# Side-chain chemistry of a minibinder against an Akkermansia glycosyltransferase

The site on this Akkermansia glycosyltransferase posed a mixed chemical problem: aromatic and aliphatic side chains lay beside a strand with backbone groups available for pairing, amid charges of both signs. An 82-residue minibinder had to cover the nonpolar surface while accommodating its polar neighbours. Nothing was assayed; all structures and effects on binding were computed.

Target sequence: MSVSVSIIVPCYNVAAYLDQCMESLAGQSMEDIEIICVNDGSSDRTAEILREWRDRDGRVRVIDRKNSGVSAARNSGMEAAAGKYIGFVDPDDVVERNMFRRCLMRPWKKMRT

Starting binder: SREARIARIRERREAVEAEMDEVIERIKRAPRADAPPLIRRYRQLMNELMDLIEEFRRVSGQHEPFPLFEVPNREGYAPVAQ

Folding the sequences together gives this model.
Amino acid sequence: MSVSVSIIVPCYNVAAYLDQCMESLAGQSMEDIEIICVNDGSSDRTAEILREWRDRDGRVRVIDRKNSGVSAARNSGMEAAAGKYIGFVDPDDVVERNMFRRCLMRPWKKMRT
Amino acid sequence: SREARIARIRERREAVEAEMDEVIERIKRAPRADAPPLIRRYRQLMNELMDLIEEFRRVSGQHEPFPLFEVPNREGYAPVAQ
């Protein structure tokens, strides 16, 4: 089964927020997603929480890297992405259940101008 | 002013999005050997656009729909592990 959307989650010291974010991504109505979490050298329990999610949901992938900032973390996620589209989600956000289904139906640029 | 900052963010976003549209079409047509610098530029523009979206959120307090970025030419854009 092909992946429609690769969701890239750049993570750095976000243990306090991460479960809510991941629950919202795992619960998306669009099922043909992959969730690529990039652990940018966190010092809190972020890496442990991500490992637990990887074990819990086969669509979750984790990339560990030395801390180099959000742009580098995004780049690592983009390089690993297998989806037709890429989306970025901040780990302190919670995403509405139909967000990615809705975004594919109405591409970012064409409907807003 | 706040409105002036928002207007400048919107102008820059439009410019970045326009260049992204041009670059992705060039990637689709490019010989494989010419694609890597275009792919690097596309990624750079994606990062710039995300920074602008985050700034807009901070300045305006408004939440925008999530942008989805098309992945250019999968043959020249290899997502496999190293």
């Amino acid at each position: 089964m092909s992946v429609s959307v690769s969701i890239i989650v750049p993570c750095y010291n976000v243990a306090a927020y991460l479960d809510q974010c991941m629950e919202s991504l795992a619960g998306q109505s669009m099922e043909d997603i992959e969730i690529i979490c990039v652990n940018d050298g966190s010092s809190d329990r972020t890496a442990e929480i991500l490992r637990e999610w990887r074990d819990r949901d086969g669509r979750v992938r984790v990339i560990d890297r030395k801390n180099s900032g959000v742009s580098a973390a995004r780049n690592s996620g983009m390089e690993a992405a297998a989806g037709k589209y890429i989306g970025f989600v901040d780990p302190d956000d919670v995403v509405e259940r139909n967000m990615f289904r809705r975004c594919l139906m109405r591409p970012w640029k064409k409907m807003r101008t | 002013s706040r409105e002036a900052r928002i207007a400048r963010i919107r102008e820059r976003r439009e410019a970045v999005e326009a260049e992204m549209d041009e670059v992705i079409e060039r990637i689709k047509r490019a010989p494989r050997a010419d694609a890597p610098p275009l792919i690097r530029r596309y990624r750079q523009l994606m990062n710039e656009l995300m920074d602008l979206i985050e700034e807009f959120r901070r300045v305006s307090g408004q939440h925008e729909p999530f942008p989805l970025f098309e992945v250019p030419n999968r043959e020249g854009y290899a997502p496999v592990a190293q």

Each step altered the best design so far and was compared with it. All substitutions were in the binder, which faced the target with two helices and the loop that followed them.

## The helices and the adjoining loop

Step 1 changed Glu17 to Ala and Arg43 to Asn. In helix 1, Glu17 had touched target Trp108 and paired with Arg112; in helix 2, Arg43 had touched target Met78 and paired with Glu79. Predicted binding afterwards was about the same, and the starting design was retained. Both salt bridges disappeared, but binder Glu14 took up target Arg112, perhaps compensating.

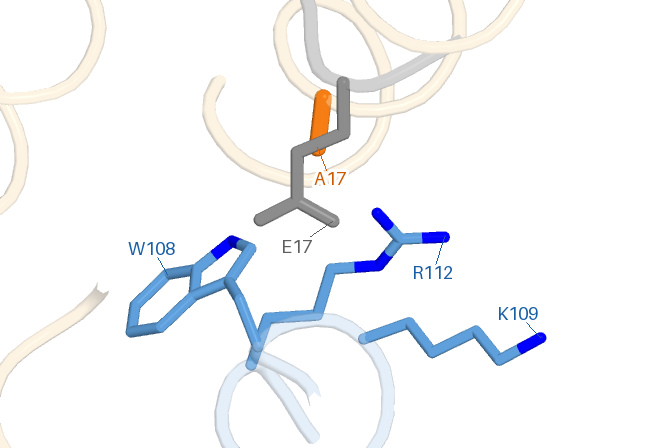
Glu17 to Ala near target Trp108, Lys109 and Arg112, with the old side chain gray, the new one orange and target residues blue. These views use one predicted model apiece and draw its polar contacts as dashes; the description keeps to bonds found in a majority of the models.

Step 2 changed loop residue Leu68, nestled among target Val5, Tyr85, Phe100, Cys103 and Leu104, to Phe. This rendered the modelled binder less sticky. The ring kept these partners except Tyr85, suggesting that the pocket suited a branched side chain better than a flat one.

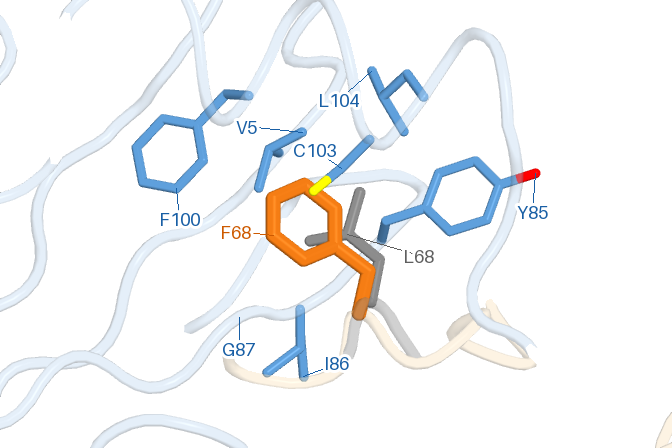
Leu68 to Phe among target Val5, Tyr85, Phe100, Cys103 and Leu104.

Step 3 combined Ile53 to Met, at a helix 2 position without steady target contact, and Glu70 to Gly, where the loop rested on target Tyr85. Binding dropped, per the model. Met53 found no partner, Gly70 only grazed Lys84 and Tyr85, and binder Leu68 also left Tyr85. A more flexible loop may have contributed.

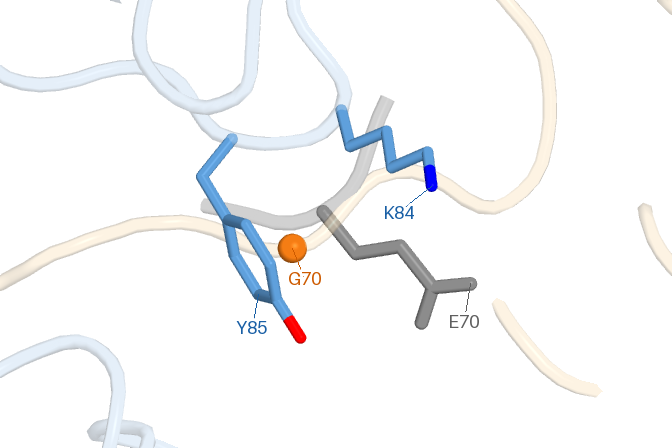
Glu70 to Gly beside target Lys84 and Tyr85.

Step 4 changed Glu17, partner of target Trp108 and Arg112, to Tyr, and Glu70, against target Tyr85, to Phe. Relative to the best design so far, the pair greatly lowered predicted affinity. The binder could not be placed reliably, leaving no contacts to explain why.

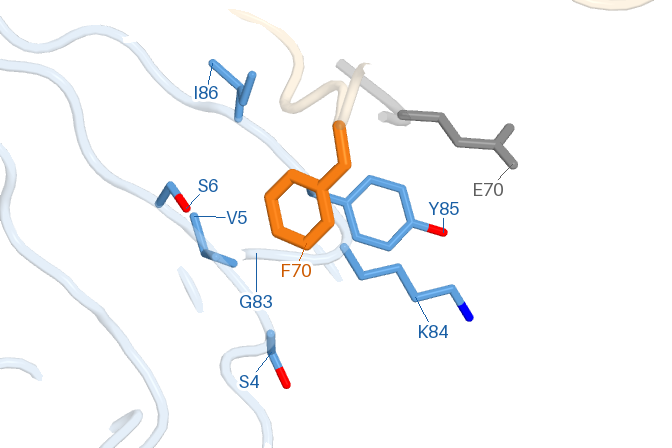
Glu70 to Phe, laid onto the earlier pose near target Lys84, Tyr85 and Ile86.

Step 5 shortened the same Glu17 to Asp and changed Phe69 to Trp. Phe69 had lain on target Phe88 while hydrogen-bonding, backbone to backbone, with Ile86. This binder was predicted to grip worse. Trp69 preserved those interactions and Asp17 paired with target Lys109 and Arg112, but left Trp108. Binder Leu68 lost target Tyr85, so the larger ring may have disturbed its neighbour.

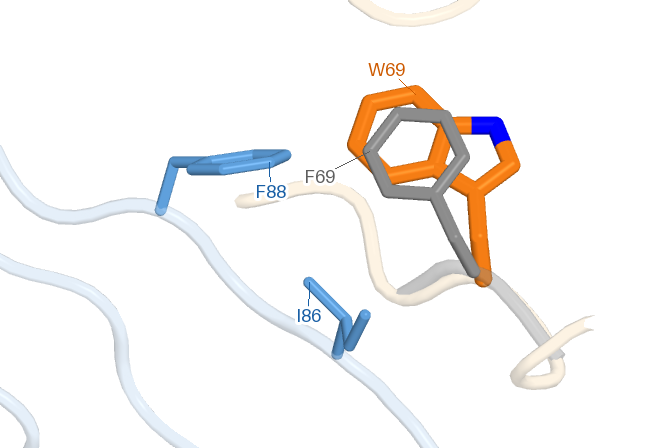
Phe69 to Trp beside target Ile86 and Phe88.

Step 6 changed the pocket-filling Leu68 to Ser and Phe69, on target Phe88, to Tyr. Computed binding was far weaker, and no dependable pose emerged. A small polar serine would plausibly leave the nonpolar pocket unfilled, although its effect was not isolated.

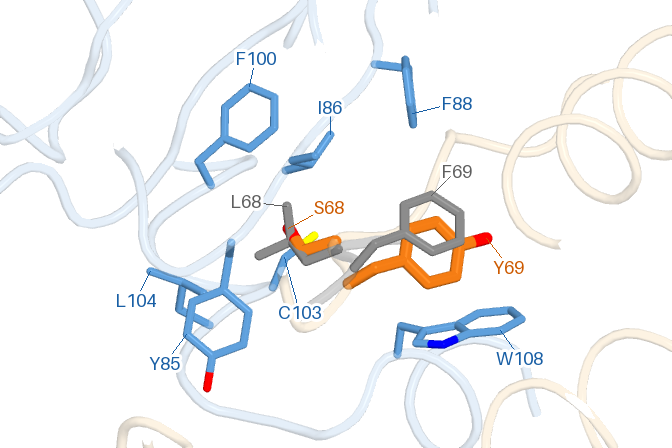
Leu68 to Ser and Phe69 to Tyr near target Tyr85, Phe88, Phe100 and Leu104.

Step 7 changed Glu17 to Gln and helix 2 residue Leu49 to Trp; both had touched target Trp108. The pair left the modelled binder about as sticky as before and was not adopted. Both replacements still met Trp108, while the salt bridge from position 17 to Arg112 vanished, suggesting some tolerance here.

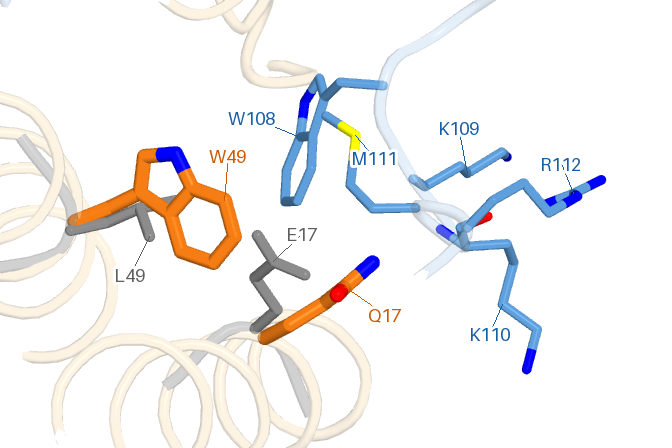
Glu17 to Gln and Leu49 to Trp around target Trp108 and Arg112.

Step 8 tried Phe69 to Leu alone, replacing the ring that lay on target Phe88. Binding fell in the model. The backbone bond to Ile86 survived, but the Phe88 contact went, and binder Phe66 lost target Val89 and Met99. The phenyl ring probably helped to seat this stretch of loop.

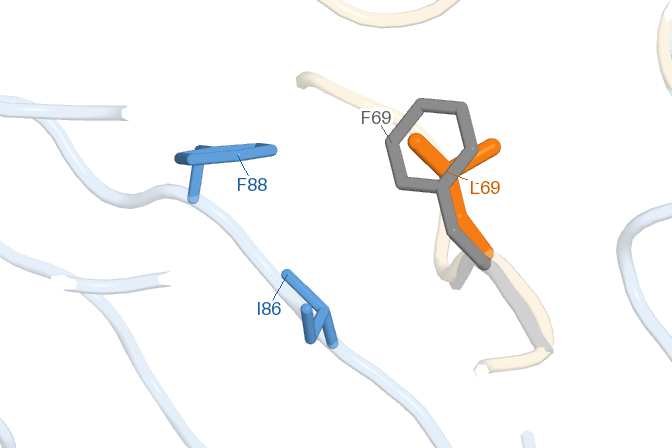
Phe69 to Leu beside target Ile86 and Phe88.

Step 9 changed Phe66, which touched target Phe88, Val89, Val95 and Met99, to Leu, and its fellow Phe88 partner, Phe69, to Tyr. Predicted affinity fell below baseline. Leu66 settled on Met99 and Phe100, and Tyr69 kept only its backbone bond. Neither now covered Phe88, a possible cause, although binder Met46 reached it.

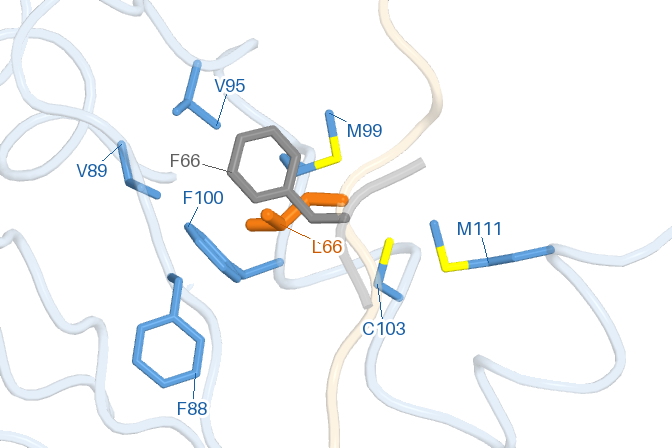
Phe66 to Leu near target Phe88, Val89, Val95, Met99 and Phe100.

## The polar face of helix 2 and the loop

Step 10 changed Glu54 to His. The glutamate had paired with target Arg74 but sat near the similarly charged Asp90. The binder was predicted to grip better, and His54 was carried forward. The histidine lay against Asp90 and hydrogen-bonded to it, so replacing repulsion with a compatible partner apparently outweighed the lost salt bridge.

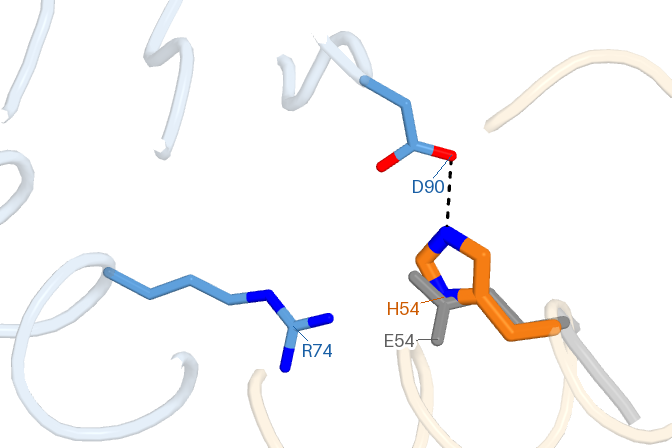
Glu54 to His between target Arg74 and Asp90.

Step 11 shortened Glu70, on target Tyr85, to Asp. Predicted binding was much weaker. Asp70 still touched Tyr85, and binder His54 even gained a hydrogen bond to target Arg74. The contacts did not explain the loss, but keeping the negative charge was evidently insufficient.

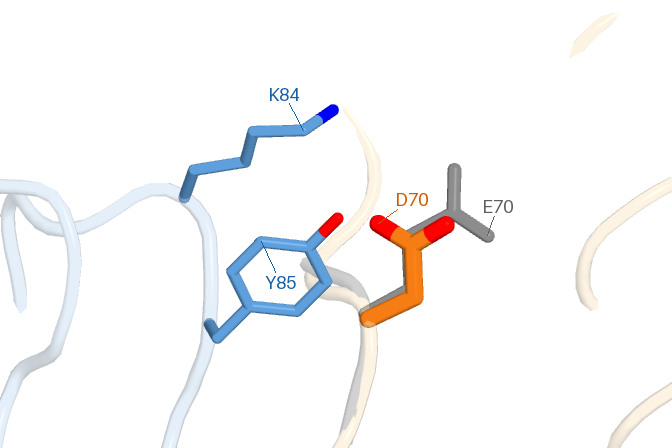
Glu70 to Asp beside target Lys84 and Tyr85.

Step 12 changed the pocket residue Leu68 to His and Val71 to Tyr. Val71 had lain along target Lys84, Tyr85 and Ile86, with a backbone bond to Lys84. The substitutions made the binder less sticky in the model. Tyr71 kept that bond and reached target Met78 and Ala81, while His68 left Val5, Phe100 and Leu104 for Pro107 and Trp108. The new contacts probably could not repay the partly vacated pocket.

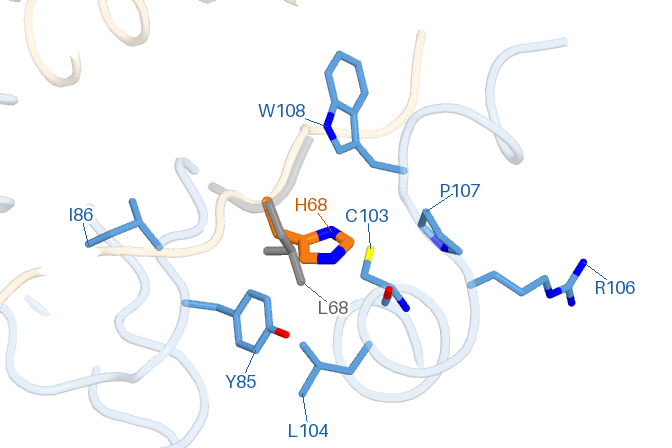
Leu68 to His near target Tyr85, Cys103, Leu104, Pro107 and Trp108.

Step 13 tried Met50 to Gly, removing a helix 2 side chain that lay against target Arg74 and Phe88. Modelled binding dropped. Gly50 scarcely reached either, and binder Asn47 bonded to Arg74 through backbone instead. Lost packing and glycine's poor helix propensity were both plausible causes.

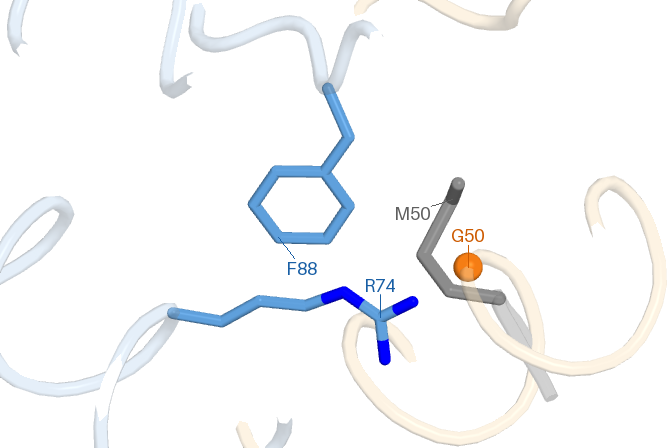
Met50 to Gly beside target Arg74 and Phe88.

## The surfaces around target Trp108, Met78 and Phe88

Step 14 changed Arg13, a helix 1 residue that only brushed target Trp108, to Leu. Predicted affinity stayed near baseline, and Arg13 was retained. Leu13 grazed Trp108 and Arg112, consistent with a peripheral position.

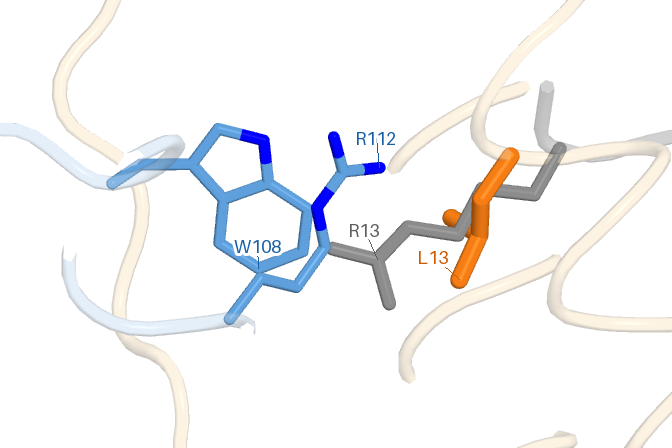
Arg13 to Leu near target Trp108 and Arg112.

Step 15 changed Arg43, partner of target Met78 and Glu79, to Lys, and Glu70, on target Tyr85, to Ile. The binder was predicted to grip far worse. Its pose shifted: Ile70 extended to target Phe100, Cys103 and Pro107, binder Leu68 lost Val5, and Lys43 made no salt bridge. Isoleucine may have competed for the pocket, pulling the loop out of register.

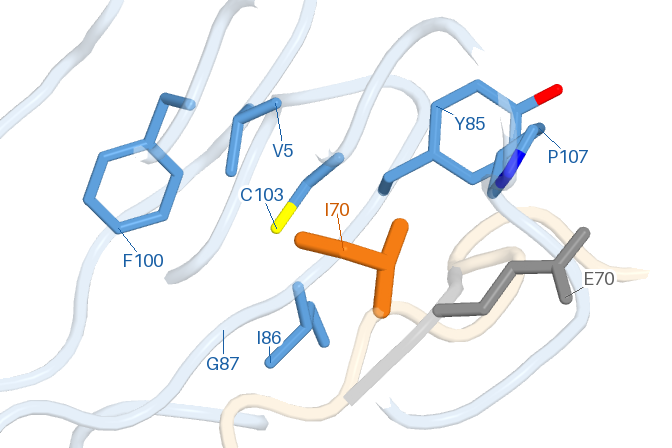
Glu70 to Ile near target Tyr85, Phe100, Cys103 and Pro107, with the old binder laid onto the new pose.

Step 16 changed Glu14, a helix 1 residue without steady target contact, to Asp, and Met46, on target Met78 from helix 2, to Ile. Predicted binding was stronger, and both were carried forward. Asp14 paired with target Arg112, Ile46 spanned Met78 and Phe88, and binder Ile53 reached Trp108. Either charge pairing or fuller packing could have supplied the gain.

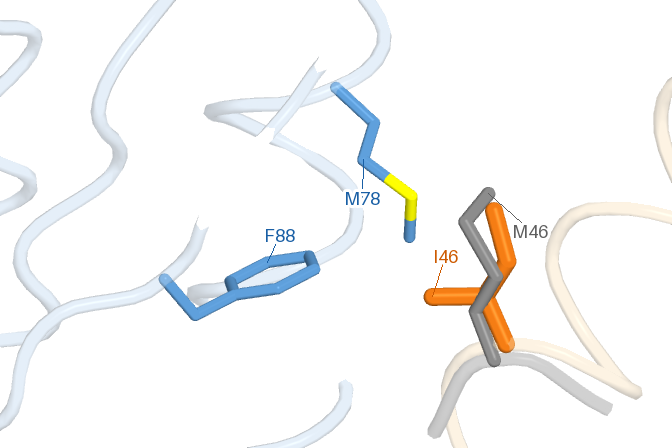
Met46 to Ile beside target Met78 and Phe88.

Step 17 changed Asn47 to Ala and Ile53, now on target Trp108, to Leu. In helix 2, Asn47 had touched target Ser71 and hydrogen-bonded to Arg74 and Asn75. The pair rendered the modelled binder far less sticky. Leu53 retained Trp108, whereas Ala47 made no steady contact, pointing to the lost hydrogen bonds without isolating them.

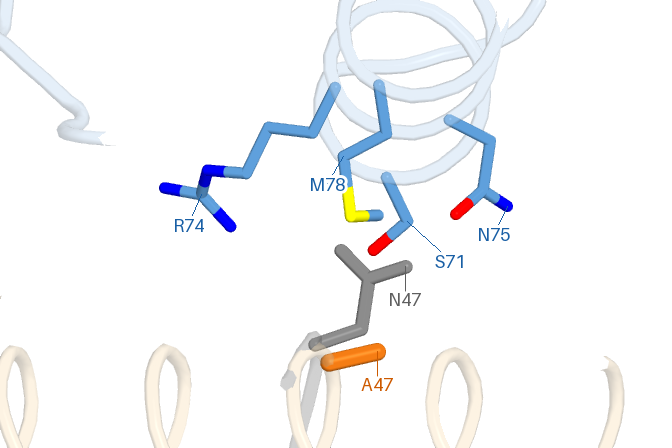
Asn47 to Ala near target Ser71, Arg74 and Asn75.

Step 18 tried Phe66 to Thr with Glu70 to Arg; the old residues lay on target Asp90 and Tyr85, respectively. Binding declined, per the model. Thr66 touched target Phe88, while Arg70 kept Tyr85 but approached the positive Lys84, and binder Arg57 lost its salt bridge to target Asp93. Both electrostatic changes may have contributed.

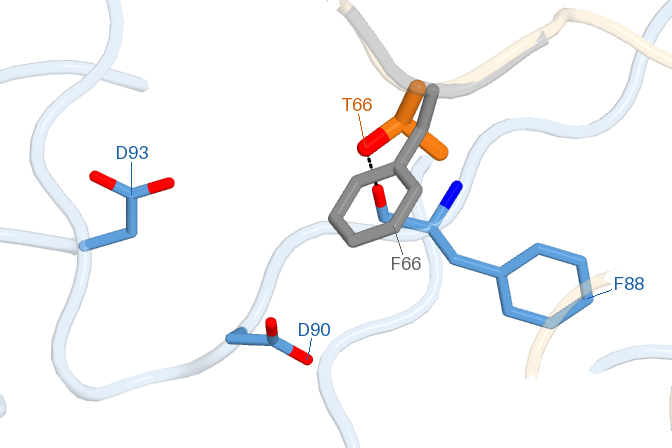
Phe66 to Thr near target Phe88, Asp90 and Asp93.

Step 19 changed Leu49, on target Trp108, to Phe, and Phe66, on target Asp90, to Pro. Against the best design so far, this raised predicted affinity, and both were kept. Phe49 remained on Trp108, Pro66 met target Met99, Phe100 and Cys103, and binder Arg10 and Gln62 hydrogen-bonded to target Thr113. Proline may have stiffened the loop against a nonpolar patch, but the two contributions were not separated.

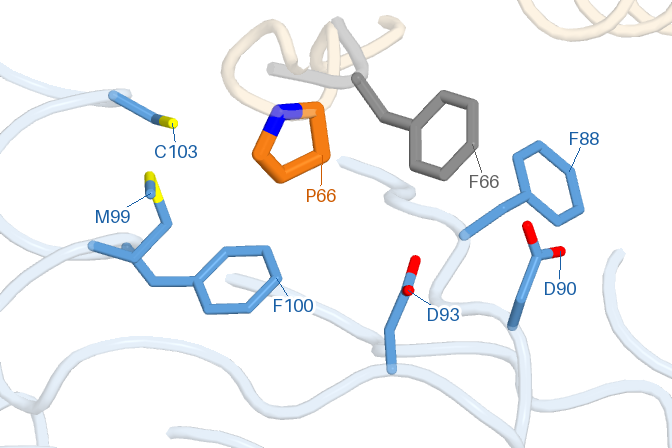
Phe66 to Pro near target Asp90, Met99, Phe100 and Cys103.

## The whole interface

The best design overall came from step 19 and carried Asp14, Ile46, Phe49, His54 and Pro66. It had a confidently modelled interface and was predicted to bind far better than the starting design.

Final binder: SREARIARIRERRDAVEAEMDEVIERIKRAPRADAPPLIRRYRQLINEFMDLIHEFRRVSGQHEPPPLFEVPNREGYAPVAQ

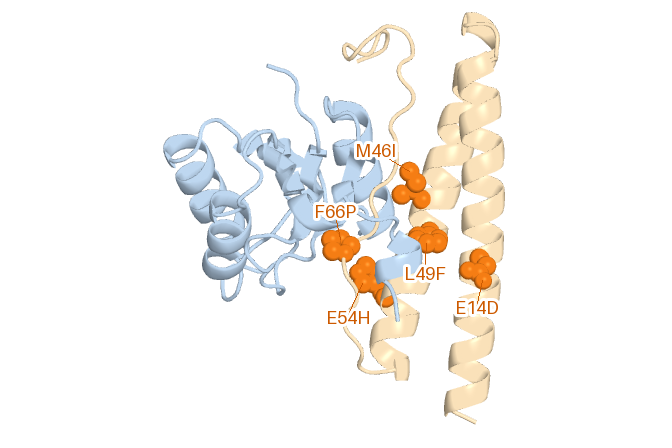
The final complex, with the target pale blue, the binder pale orange and side chains differing from the start shown as orange spheres.

The predictions favored a binder loop paired by its backbone with target Lys84 and Ile86, placing Leu68 in the nonpolar pocket, Phe69 on target Phe88 and Glu70 on target Tyr85. Every design that replaced one of these side chains fared worse, even with a close chemical relative.

On helix 2, they favored nonpolar bulk at positions 46 and 50 over target Met78 and Phe88, the Asn47 amide beside target Arg74 and Asn75, and a hydrogen-bonding histidine at 54. Phe49 on target Trp108 with Pro66, and Asp14 near target Arg112 with Ile46, were supported only as pairs. Positions 13 and 17 appeared more tolerant. The predictions argued against an acid facing target Asp90, glycine at position 50, and polar or aromatic replacements for the pocket leucine.